Q: What chemical problem does this site pose?

A: The target, a DUF479 domain-containing protein from a Bacteroidota bacterium, presents a largely helical surface where aromatic rings lie among acidic and basic side chains. An antibody Fv must cover the oily parts while accommodating the charges. All structures and binding effects described here are computed, not measured.

Q: The target sequence is: MNFLAHLYLSCEEEELMIGNFIADSVKGRAFLNFSAGIRRGILLHRAIDHFTDQHSVTRTSVSRLRPAYGKYSGVIIDIFYDHFLAAGWSRFSEQPLADFSSSVQAVLVRYRPIMPLRSQQFLEYMIRKNIPMPYATLQGIEEVLYGMSRRAKFENRMYAAVKELNAHYRDFGLEFELFFPELCRFAEQKKSELAKQ

The starting Fv is: VH: QVQLVQSGAEVKKPGASVKVSCKASGFTGRFSEIHWVRQAPGQRLEWMGWIWLRSTFPIYDAKFQGRVTITRDTSASTAYMELSSLRSEDTAVYYCARNNSTENGLDVWGQGTLVTVSS VL: DIVMTQSPDSLAVSLGERATINCKSSQSLYSSARGKNALAWYQQKPGQPPKLLIYWASNRASGVPDRFSGSGSGTDFTLTISSLQAEDVAVYYCKQSASLVTFGGGTKVEIK

Backbone model:
């Protein structure tokens, strides 16, 4: 999953959210250098990504993109699924997406001093682009994919992937609807397990 | 403690509709699932569908698609199941139940609501 | 469309003896994403709602006596009551949650 789903699944505790947000910048056992709450957030992020990668429905979505996008197909699907979460947000939250976005940004800004440098740089980008609000539209997804295409180390075509989302919109939407409730159940179970440690 | 309390027994004529309520208390999770299960006299348990208590996204069994509507009122912490175009074979006890995300099992049940459909 | 088949339909067992209930699914209930089988067992006594006994095929729910155990994987599952007690007279249902939800037909356990 991309940033919106990760934040959505971790937002009930500030340190859980922070750990989830910085997880991609914290490799291996380096997570042991953080507070217990932030460590739980890092572990939750890794568990969500592993569950997503192993799920048969997400593998179907990724397979549709693999001929054209190769090793970037997974990260593109993560962004596509965040689109469906944002576009259908009122089905998943009583709080408007704009209010959720504001509350998340406030927490992230407060914790900026303890973040790895890459996470601080990404936070500046999120504030400038008002992430996750752009995820709700195809134009916003196109801008996100363009930004990712420019930052990627290797040559890629991610900037073109919004065409696939538009062409197969119903298929990706149905796949998200099958997958996302199972992810929510898994995340609740995982949070409960981590709280006992 | 988590508890589910259902509305009282109902007697309906064929062709009518029934709406059963399920009031939840002690629920603290964002993804609290309420499932609906019925049981005709002497018959097996039959799953009808579920909804998140804080969401408008119900899921139905195909057998009931088009006749069942599962809704919720978040402010009242209440889920509802409405079954339309009632027939005599819809006579059953209707249960609501909570799915526990950790166990992935229906660990809390309402007391049941008897719906009798008779001419 | 996963079909759940229980056997036997009814079972008479003497007090203190072993009761064995079988449940078979038309498709594997194994989830690679979870590493577990999405199978649960329920007990229903007359006039009462069902009660969760076993989840994830083999885990006892809180407060369930250790004479109840679940086993099996894939398509074949078993509920065992190692020493039947008078209060264990009930109907037992298996339930799959791998694809939506389906209950088995039930097994009535009686004292012989």
């Amino acid at each position: 999953m991309n940033f919106l789903a990760h934040l959505y699944l971790s937002c009930e505790e500030e340190e859980l959210m922070i750990g989830n947000f910085i997880a991609d910048s914290v490799k291996g056992r380096a997570f042991l250098n953080f507070s217990a709450g932030i460590r739980r957030g890092i572990l939750l992020h890794r568990a969500i990504d592993h569950f997503t990668d192993q799920h048969s429905v997400t593998r179907t979505s990724v397979s549709r993109l693999r001929p054209a996008y190769g090793k970037y197909s997974g990260v593109i699907i993560d962004i596509f699924y965040d689109h469906f979460l944002a576009a259908g947000w009122s089905r998943f939250s009583e709080q408007p997406l704009a209010d959720f976005s504001s509350s998340v940004q406030a927490v992230l800004v407060r914790y900026r001093p303890i973040m790895p440098l890459r996470s601080q740089q990404f936070l500046e980008y999120m504030i400038r682009k008002n992430i996750p609000m752009p995820y709700a539209t195809l134009q916003g997804i196109e801008e996100v994919l363009y930004g990712m295409s420019r930052r990627a180390k290797f040559e890629n075509r991610m900037y073109a992937a919004v065409k696939e989302l538009n062409a197969h919109y119903r298929d990706f939407g149905l796949e998200f609807e099958l997958f996302f409730p199972e992810l929510c159940r898994f995340a609740e179970q995982k949070k409960s397990e981590l709280a006992k440690q | 403690q988590v508890q589910l309390v259902q509305s009282g027994a109902e007697v309906k004529k064929p062709g009518a509709s029934v709406k059963v309520s399920c009031k939840a208390s002690g629920f603290t999770g964002r993804f609290s699932e309420i499932h609906w299960v019925r049981q005709a006299p002497g018959q097996r348990l039959e799953w009808m569908g579920w909804i998140w208590l804080r969401s408008t996204f119900p899921i139905y069994d195909a057998k009931f698609q088009g006749r069942v509507t599962i809704t919720r009122d978040t402010s009242a912490s209440t889920a509802y199941m409405e079954l339309s175009s009632l027939r005599s074979e819809d006579t059953a006890v209707y249960y609501c139940a909570r799915n526990n995300s950790t166990e992935n099992g229906l660990d809390v049940w309402g007391q049941g609501t008897l719906v009798t459909v008779s001419s | 469309d996963i079909v759940m088949t229980q056997s036997p339909d009814s079972l008479a067992v003497s007090l203190g003896e072993r009761a064995t209930i079988n449940c078979k699914s038309s498709q594997s209930l194994y989830s690679s994403a979870r590493g577990k089988n999405a199978l649960a067992w329920y007990q229903q006594k007359p006039g009462q709602p069902p009660k969760l006994l076993i989840y994830w095929a083999s885990n006892r729910a809180s407060g369930v006596p250790d004479r109840f155990s679940g086993s099996g994987s894939g398509t074949d599952f078993t509920l065992t009551i190692s020493s039947l007690q008078a209060e264990d007279v009930a109907v037992y249902y298996c339930k799959q949650s791998a694809s939506l939800v389906t209950f088995g037909g039930g097994t009535k356990v009686e004292i012989k």

How are residues identified?

A: Numbering is sequential along each chain. Binder residues carry HC for heavy chain or LC for light chain; unlabelled residues are the target's. Each mutant is compared with the template, the best design so far.

Q: In CDR-H3, HC Asn99 only grazes Arg185. What does HC N99W do?

A: The mutant is superior by the score and becomes the template. HC Trp99 packs against Arg185, probably because its broad ring reaches an arginine that the short amide could hardly cover.

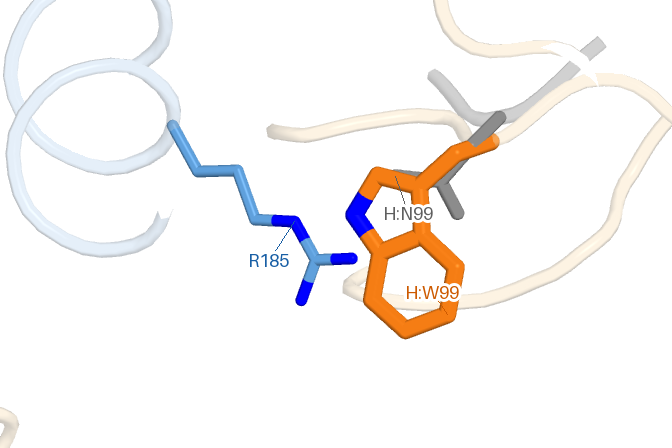
HC N99W beside Arg185, with the old side chain gray, the new one orange and target residues blue. Throughout, dashed lines are the polar contacts of just the one model drawn; some don't hold up in repeat predictions, and the text doesn't count them.

Q: What about HC E33Q/W99N/S101V/T102S? The first three positions contact Arg185, HC Glu33 through a salt bridge, while HC Thr102 brushes Gln189.

A: It is far inferior by the score, and no reliable pose emerges. Removing both the countercharge and the ring from Arg185 is a plausible cause, though the four replacements cannot be separated.

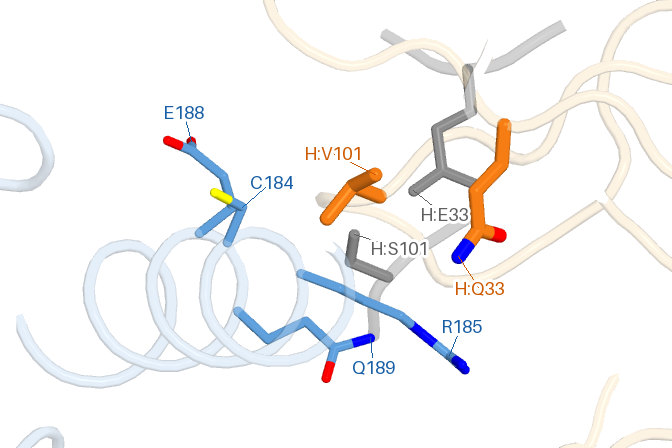
HC S101V and E33Q near Cys184, Arg185, Glu188 and Gln189.

Q: HC Pro58, in CDR-H2, has no steady contact. How does HC P58K fare?

A: By the score it is superior, so it is carried forward. HC Lys58 scarcely reaches Arg91, but neighbouring HC Phe57 gains a backbone-to-backbone hydrogen bond with that residue, while HC Glu33 loses its packing on Arg185. Removing proline may let the loop's backbone settle against the target.

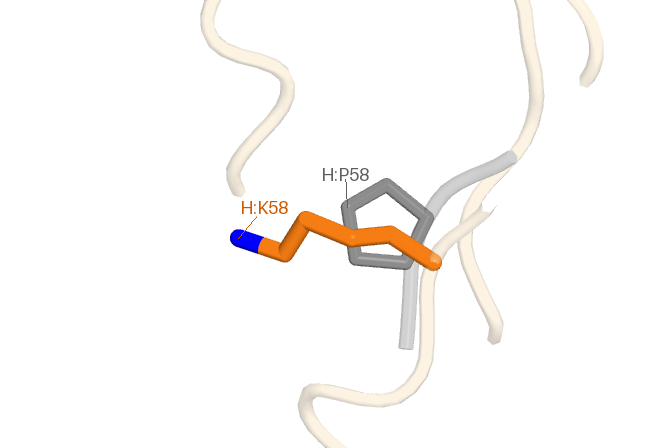
HC P58K, with no target residue close enough to draw.

Q: In CDR-H1, HC Phe31 rests on Tyr8, Leu9, Cys184 and Glu188. And with HC F31Q?

A: The two are about level by the score, and the template stays. HC Gln31 hydrogen-bonds to Tyr8, HC Thr74 bonds to Glu94, and HC Arg30 no longer sits near the like-charged Lys191. These gains may offset the lost packing.

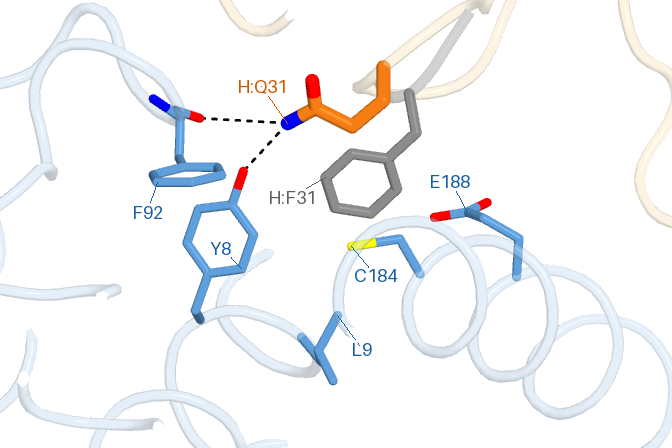
HC F31Q among Tyr8, Leu9, Phe92, Cys184 and Glu188.

Q: Besides its backbone bond, HC Phe57 packs against Arg91, Phe92, Glu177 and Pro181. What comes of HC F57Y?

A: This mutant is inferior by the score. HC Tyr57 keeps those contacts and adds hydrogen bonds to Glu177 and its backbone, so the contacts do not explain the decline. Perhaps taking the hydroxyl out of water costs more than the bonds repay.

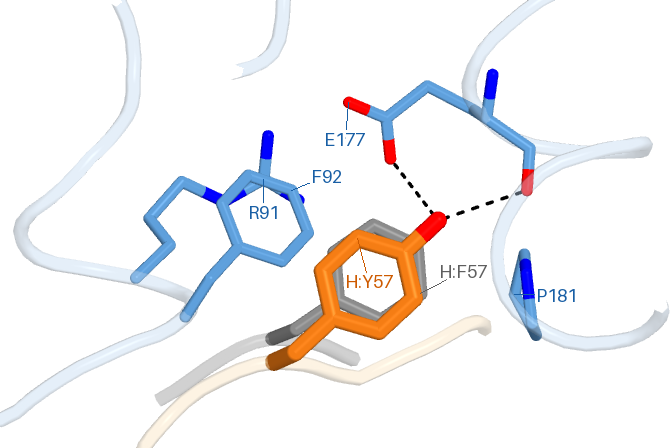
HC F57Y beside Arg91, Phe92, Glu177 and Pro181.

Q: HC Arg30 packs on Tyr8 and Glu12, bonds to the Tyr8 backbone and forms a salt bridge with Glu12, though it lies near Lys191. What happens with HC R30N?

A: By the score, the result is inferior. HC Asn30 holds no steady contact, presumably lacking the reach and charge that arginine supplies.

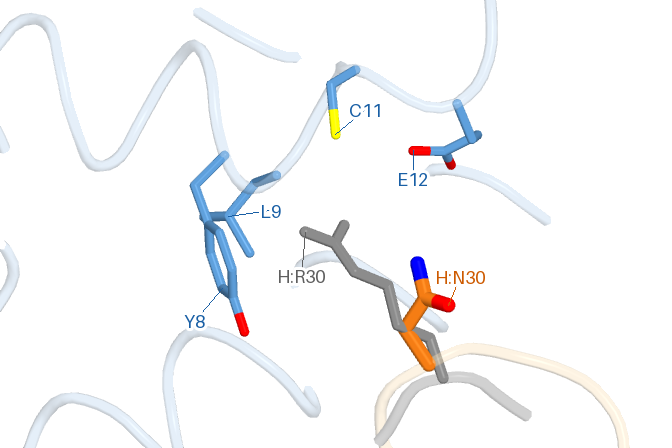
HC R30N near Tyr8, Leu9, Cys11 and Glu12.

Q: Consider HC R54T/S55N/S101Y with LC S32D. HC Arg54 grazes Glu94, HC Ser55 bonds to the Arg91 backbone and touches Phe92, HC Ser101 meets Arg185, and LC Ser32 bonds to the Gln54 backbone.

A: The combination is far inferior by the score. LC Asp32 gains a salt bridge with Arg59, but both backbone bonds disappear and HC Trp52 loses Phe180. HC Thr54 and HC Tyr101 keep their predecessors' contacts. The losses suggest a disturbed fit, without singling out one replacement.

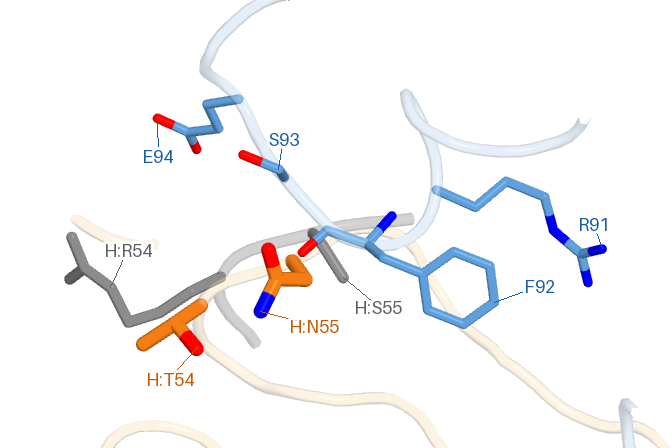
HC S55N and R54T beside Arg91, Phe92, Ser93 and Glu94.

Q: And HC F31L/F57L/S101F with LC S32G? These positions contact the Tyr8 patch, the Arg91 patch, Arg185 and Gln54, respectively.

A: This mutant is far inferior by the score and cannot be placed with confidence. Leucine remains oily but may not reproduce a flat ring's fit; added bulk beside Arg185 could also matter.

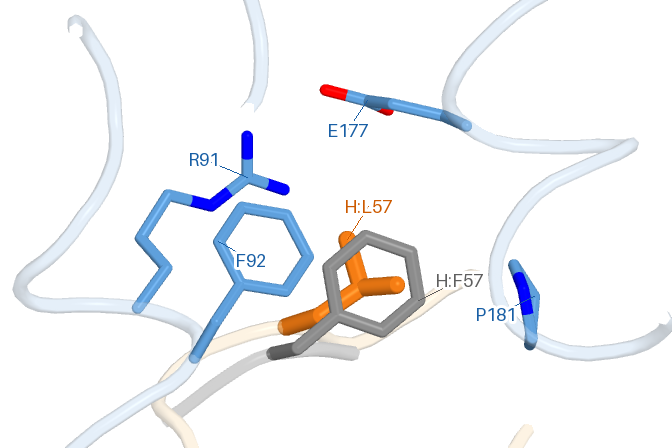
HC F57L laid onto the earlier pose, near Arg91, Phe92, Glu177 and Pro181.

Q: In CDR-L1, LC Arg34 packs on Phe51 and Phe186 and bonds to Gln189. What if LC R34S joins HC R30S/F31S/F57H, at the Tyr8 and Arg91 patches?

A: The outcome is far inferior by the score, with no dependable pose. Three large side chains shrink to serine and a ring turns polar, probably stripping too much packing at once.

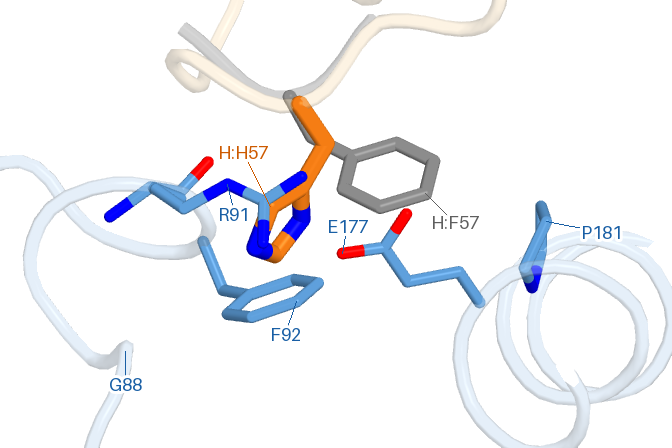
HC F57H laid onto the earlier pose, near Gly88, Arg91, Phe92, Glu177 and Pro181.

Q: How about HC R30Y/S55A/T56I with LC R34K? The old arginines contact Tyr8 and Glu12, and Phe51, Phe186 and Gln189; HC Ser55 and HC Thr56 bond to the Arg91 backbone.

A: By the score it is far inferior, and its placement is uncertain. Losing the charge facing Glu12 and two hydroxyls in CDR-H2 could contribute, but no cause is isolated.

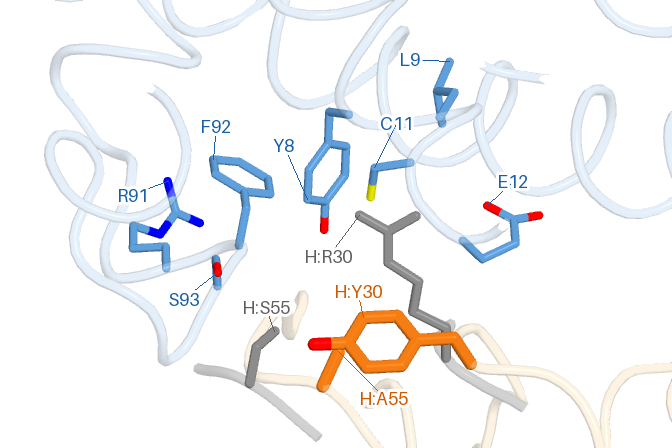
HC R30Y and S55A near Tyr8, Glu12, Arg91 and Phe92.

Q: What does HC F57V do alone, where the ring lies against Arg91, Phe92, Glu177 and Pro181?

A: It is far inferior by the score, leaving no trustworthy pose. Short, branched valine probably cannot span this patch. Together with the tyrosine result, this suggests a need for a plain aromatic ring.

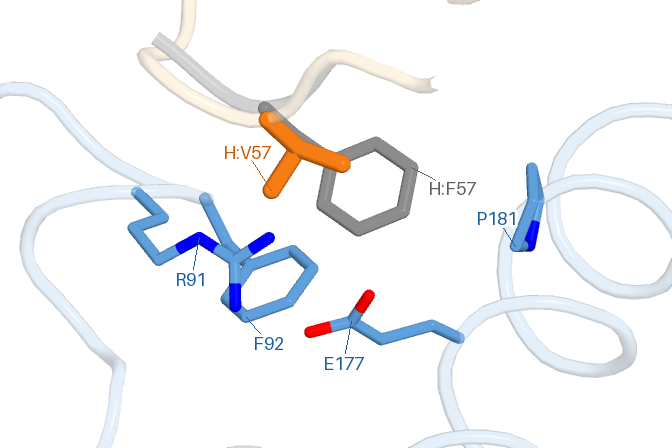
HC F57V laid onto the earlier pose, near Arg91, Phe92, Glu177 and Pro181.

Q: Take HC F31H/W99L/T102L with LC R34F. The old residues meet the Tyr8 patch, Arg185, the edge of Gln189, and Phe51, Phe186 and Gln189, in that order.

A: Superior by the score, this mutant becomes the template. HC His31 bonds to Tyr8 and packs on it and Cys184. HC Leu99 still covers Arg185, HC Leu102 packs on Gln189, and LC Phe34 lies against Phe51, Glu182, Phe186 and Gln189. HC Arg54 also gains a salt bridge with Glu94, and the HC Ser101 backbone bonds to Gln189. Fuller nonpolar packing is a likely reason, but the credit belongs to the set.

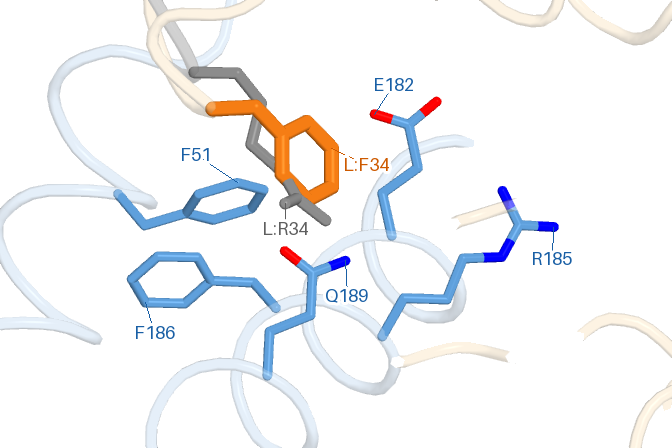
LC R34F among Phe51, Glu182, Arg185, Phe186 and Gln189.

Q: HC Arg54 now pairs with Glu94. What follows from HC R54F?

A: It is comparable by the score and is not kept. HC Phe54 hardly touches Glu94, which bonds to HC Thr74 instead. The salt bridge appears replaceable.

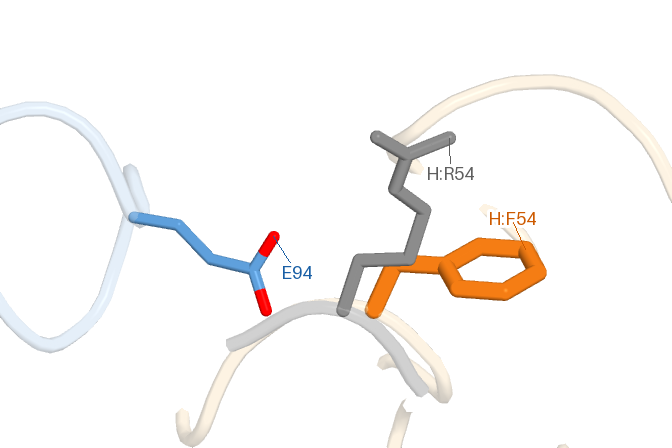
HC R54F beside Glu94.

Q: What of HC R30G/T56E with LC A33S/S97G? HC Arg30 holds Tyr8, HC Thr56 bonds to Arg91, LC Ala33 nestles against Phe51, Gln54 and His55, and LC Ser97 skims Glu182.

A: The mutant is far inferior by the score. HC Glu56 keeps its backbone bond, but HC Gly30 only brushes Glu188, LC Ser33 retains just Phe51, and LC Gly97 has no steady partner. The Glu94 salt bridge, the bond to Gln54 and LC Phe34's packing on Glu182 also vanish, suggesting loosening across both chains.

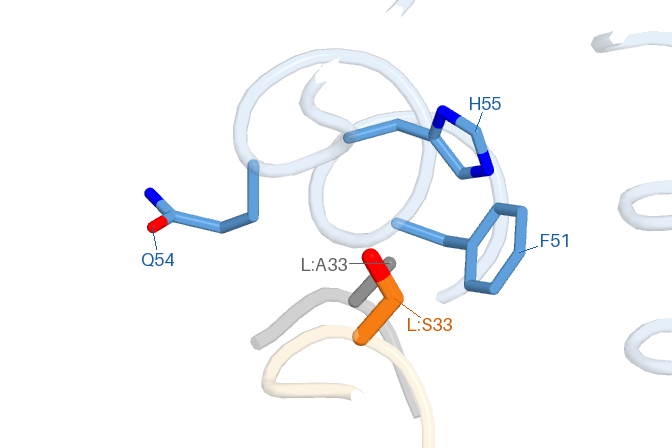
LC A33S beside Phe51, Gln54 and His55.

Q: HC Gly29 has no steady partner. Does HC G29S matter?

A: By the score, little changes, so the template stands. HC Ser29 bonds to Glu188, and HC Arg30 is no longer near Lys191. The new bond may merely replace one to water.

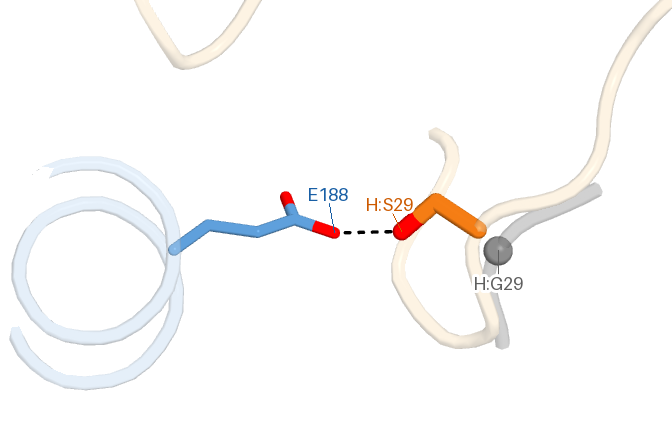
HC G29S beside Glu188.

Q: And HC R54F/L102N with LC F34W/A38L? HC Arg54 pairs with Glu94, HC Leu102 covers Gln189, LC Phe34 occupies the Phe51 and Phe186 patch, and LC Ala38 lacks steady contact.

A: It roughly ties by the score and is set aside. LC Trp34 keeps both rings, reaches Arg185 and bonds to Glu182, which LC Leu38 grazes. HC Asn102 bonds to Ser192, HC Thr74 engages Glu94, and HC Glu33 packs on Arg185 again. Losing the Glu94 salt bridge and the Gln189 contacts may cancel these gains.

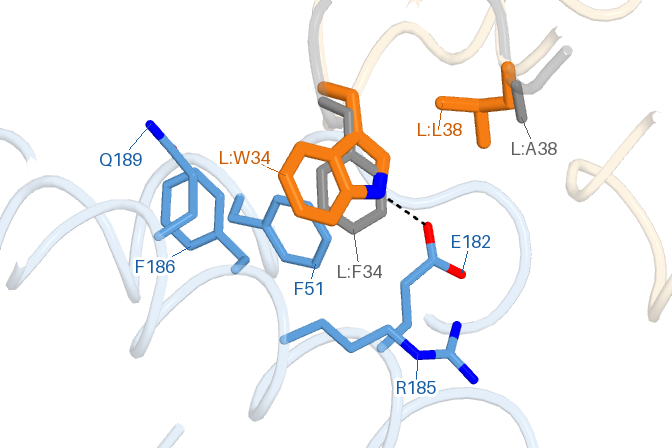
LC F34W and A38L near Phe51, Glu182, Arg185, Phe186 and Gln189.

Q: LC Ser32 bonds to the Gln54 backbone. What about LC S32A?

A: The mutant is about equal by the score, and the template is retained. LC Ala32 only just touches Gln54, so that bond seems to contribute little.

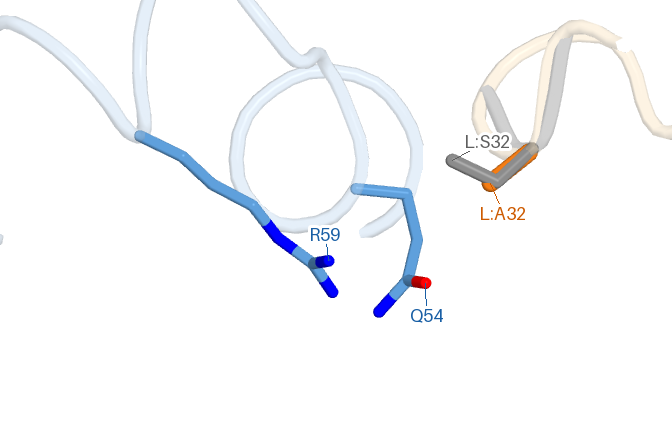
LC S32A near Gln54 and Arg59.

Q: Which design is best overall?

A: The one carrying HC F31H/P58K/N99L/T102L and LC R34F relative to the start. It is far superior to that start by the score, with a confidently predicted interface.

Its sequence is: VH: QVQLVQSGAEVKKPGASVKVSCKASGFTGRHSEIHWVRQAPGQRLEWMGWIWLRSTFKIYDAKFQGRVTITRDTSASTAYMELSSLRSEDTAVYYCARLNSLENGLDVWGQGTLVTVSS VL: DIVMTQSPDSLAVSLGERATINCKSSQSLYSSAFGKNALAWYQQKPGQPPKLLIYWASNRASGVPDRFSGSGSGTDFTLTISSLQAEDVAVYYCKQSASLVTFGGGTKVEIK

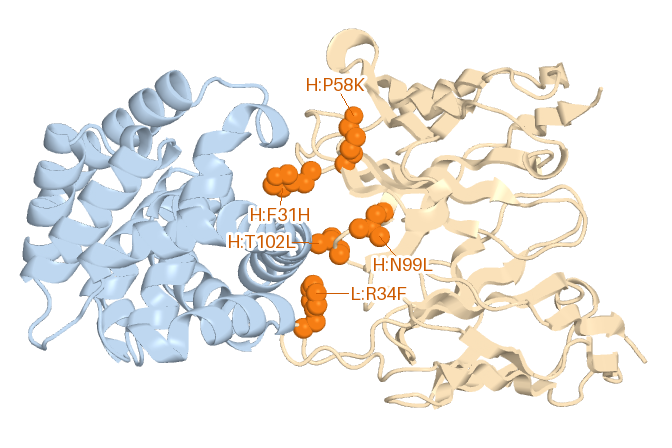
The final complex, with the target pale blue, the binder pale orange and side chains that differ from the start as orange spheres.

Q: What does this target want from a binder?

A: The predictions favor phenylalanine at HC 57, with HC Trp50 and HC Trp52 completing the packing around Phe92 and Pro181, and a proline-free HC 58 beside backbone bonds to Arg91. They favor arginine at HC 30 against Tyr8, while HC 31 tolerates a polar hydrogen-bonding residue. Around Arg185, the best design pairs acidic HC Glu33 with nonpolar bulk at HC 99 and small HC Ser101. HC Leu102 covers Gln189, and LC Ala33 and an aromatic LC 34 meet Phe51, though these are tested only in combinations.

HC 29, HC 54 and LC 32 appear more forgiving. The predictions argue against shortening HC Arg30, giving HC 57 a hydroxyl or a small branched side chain, stripping several packing contacts together, and assuming that an extra hydrogen bond improves the fit.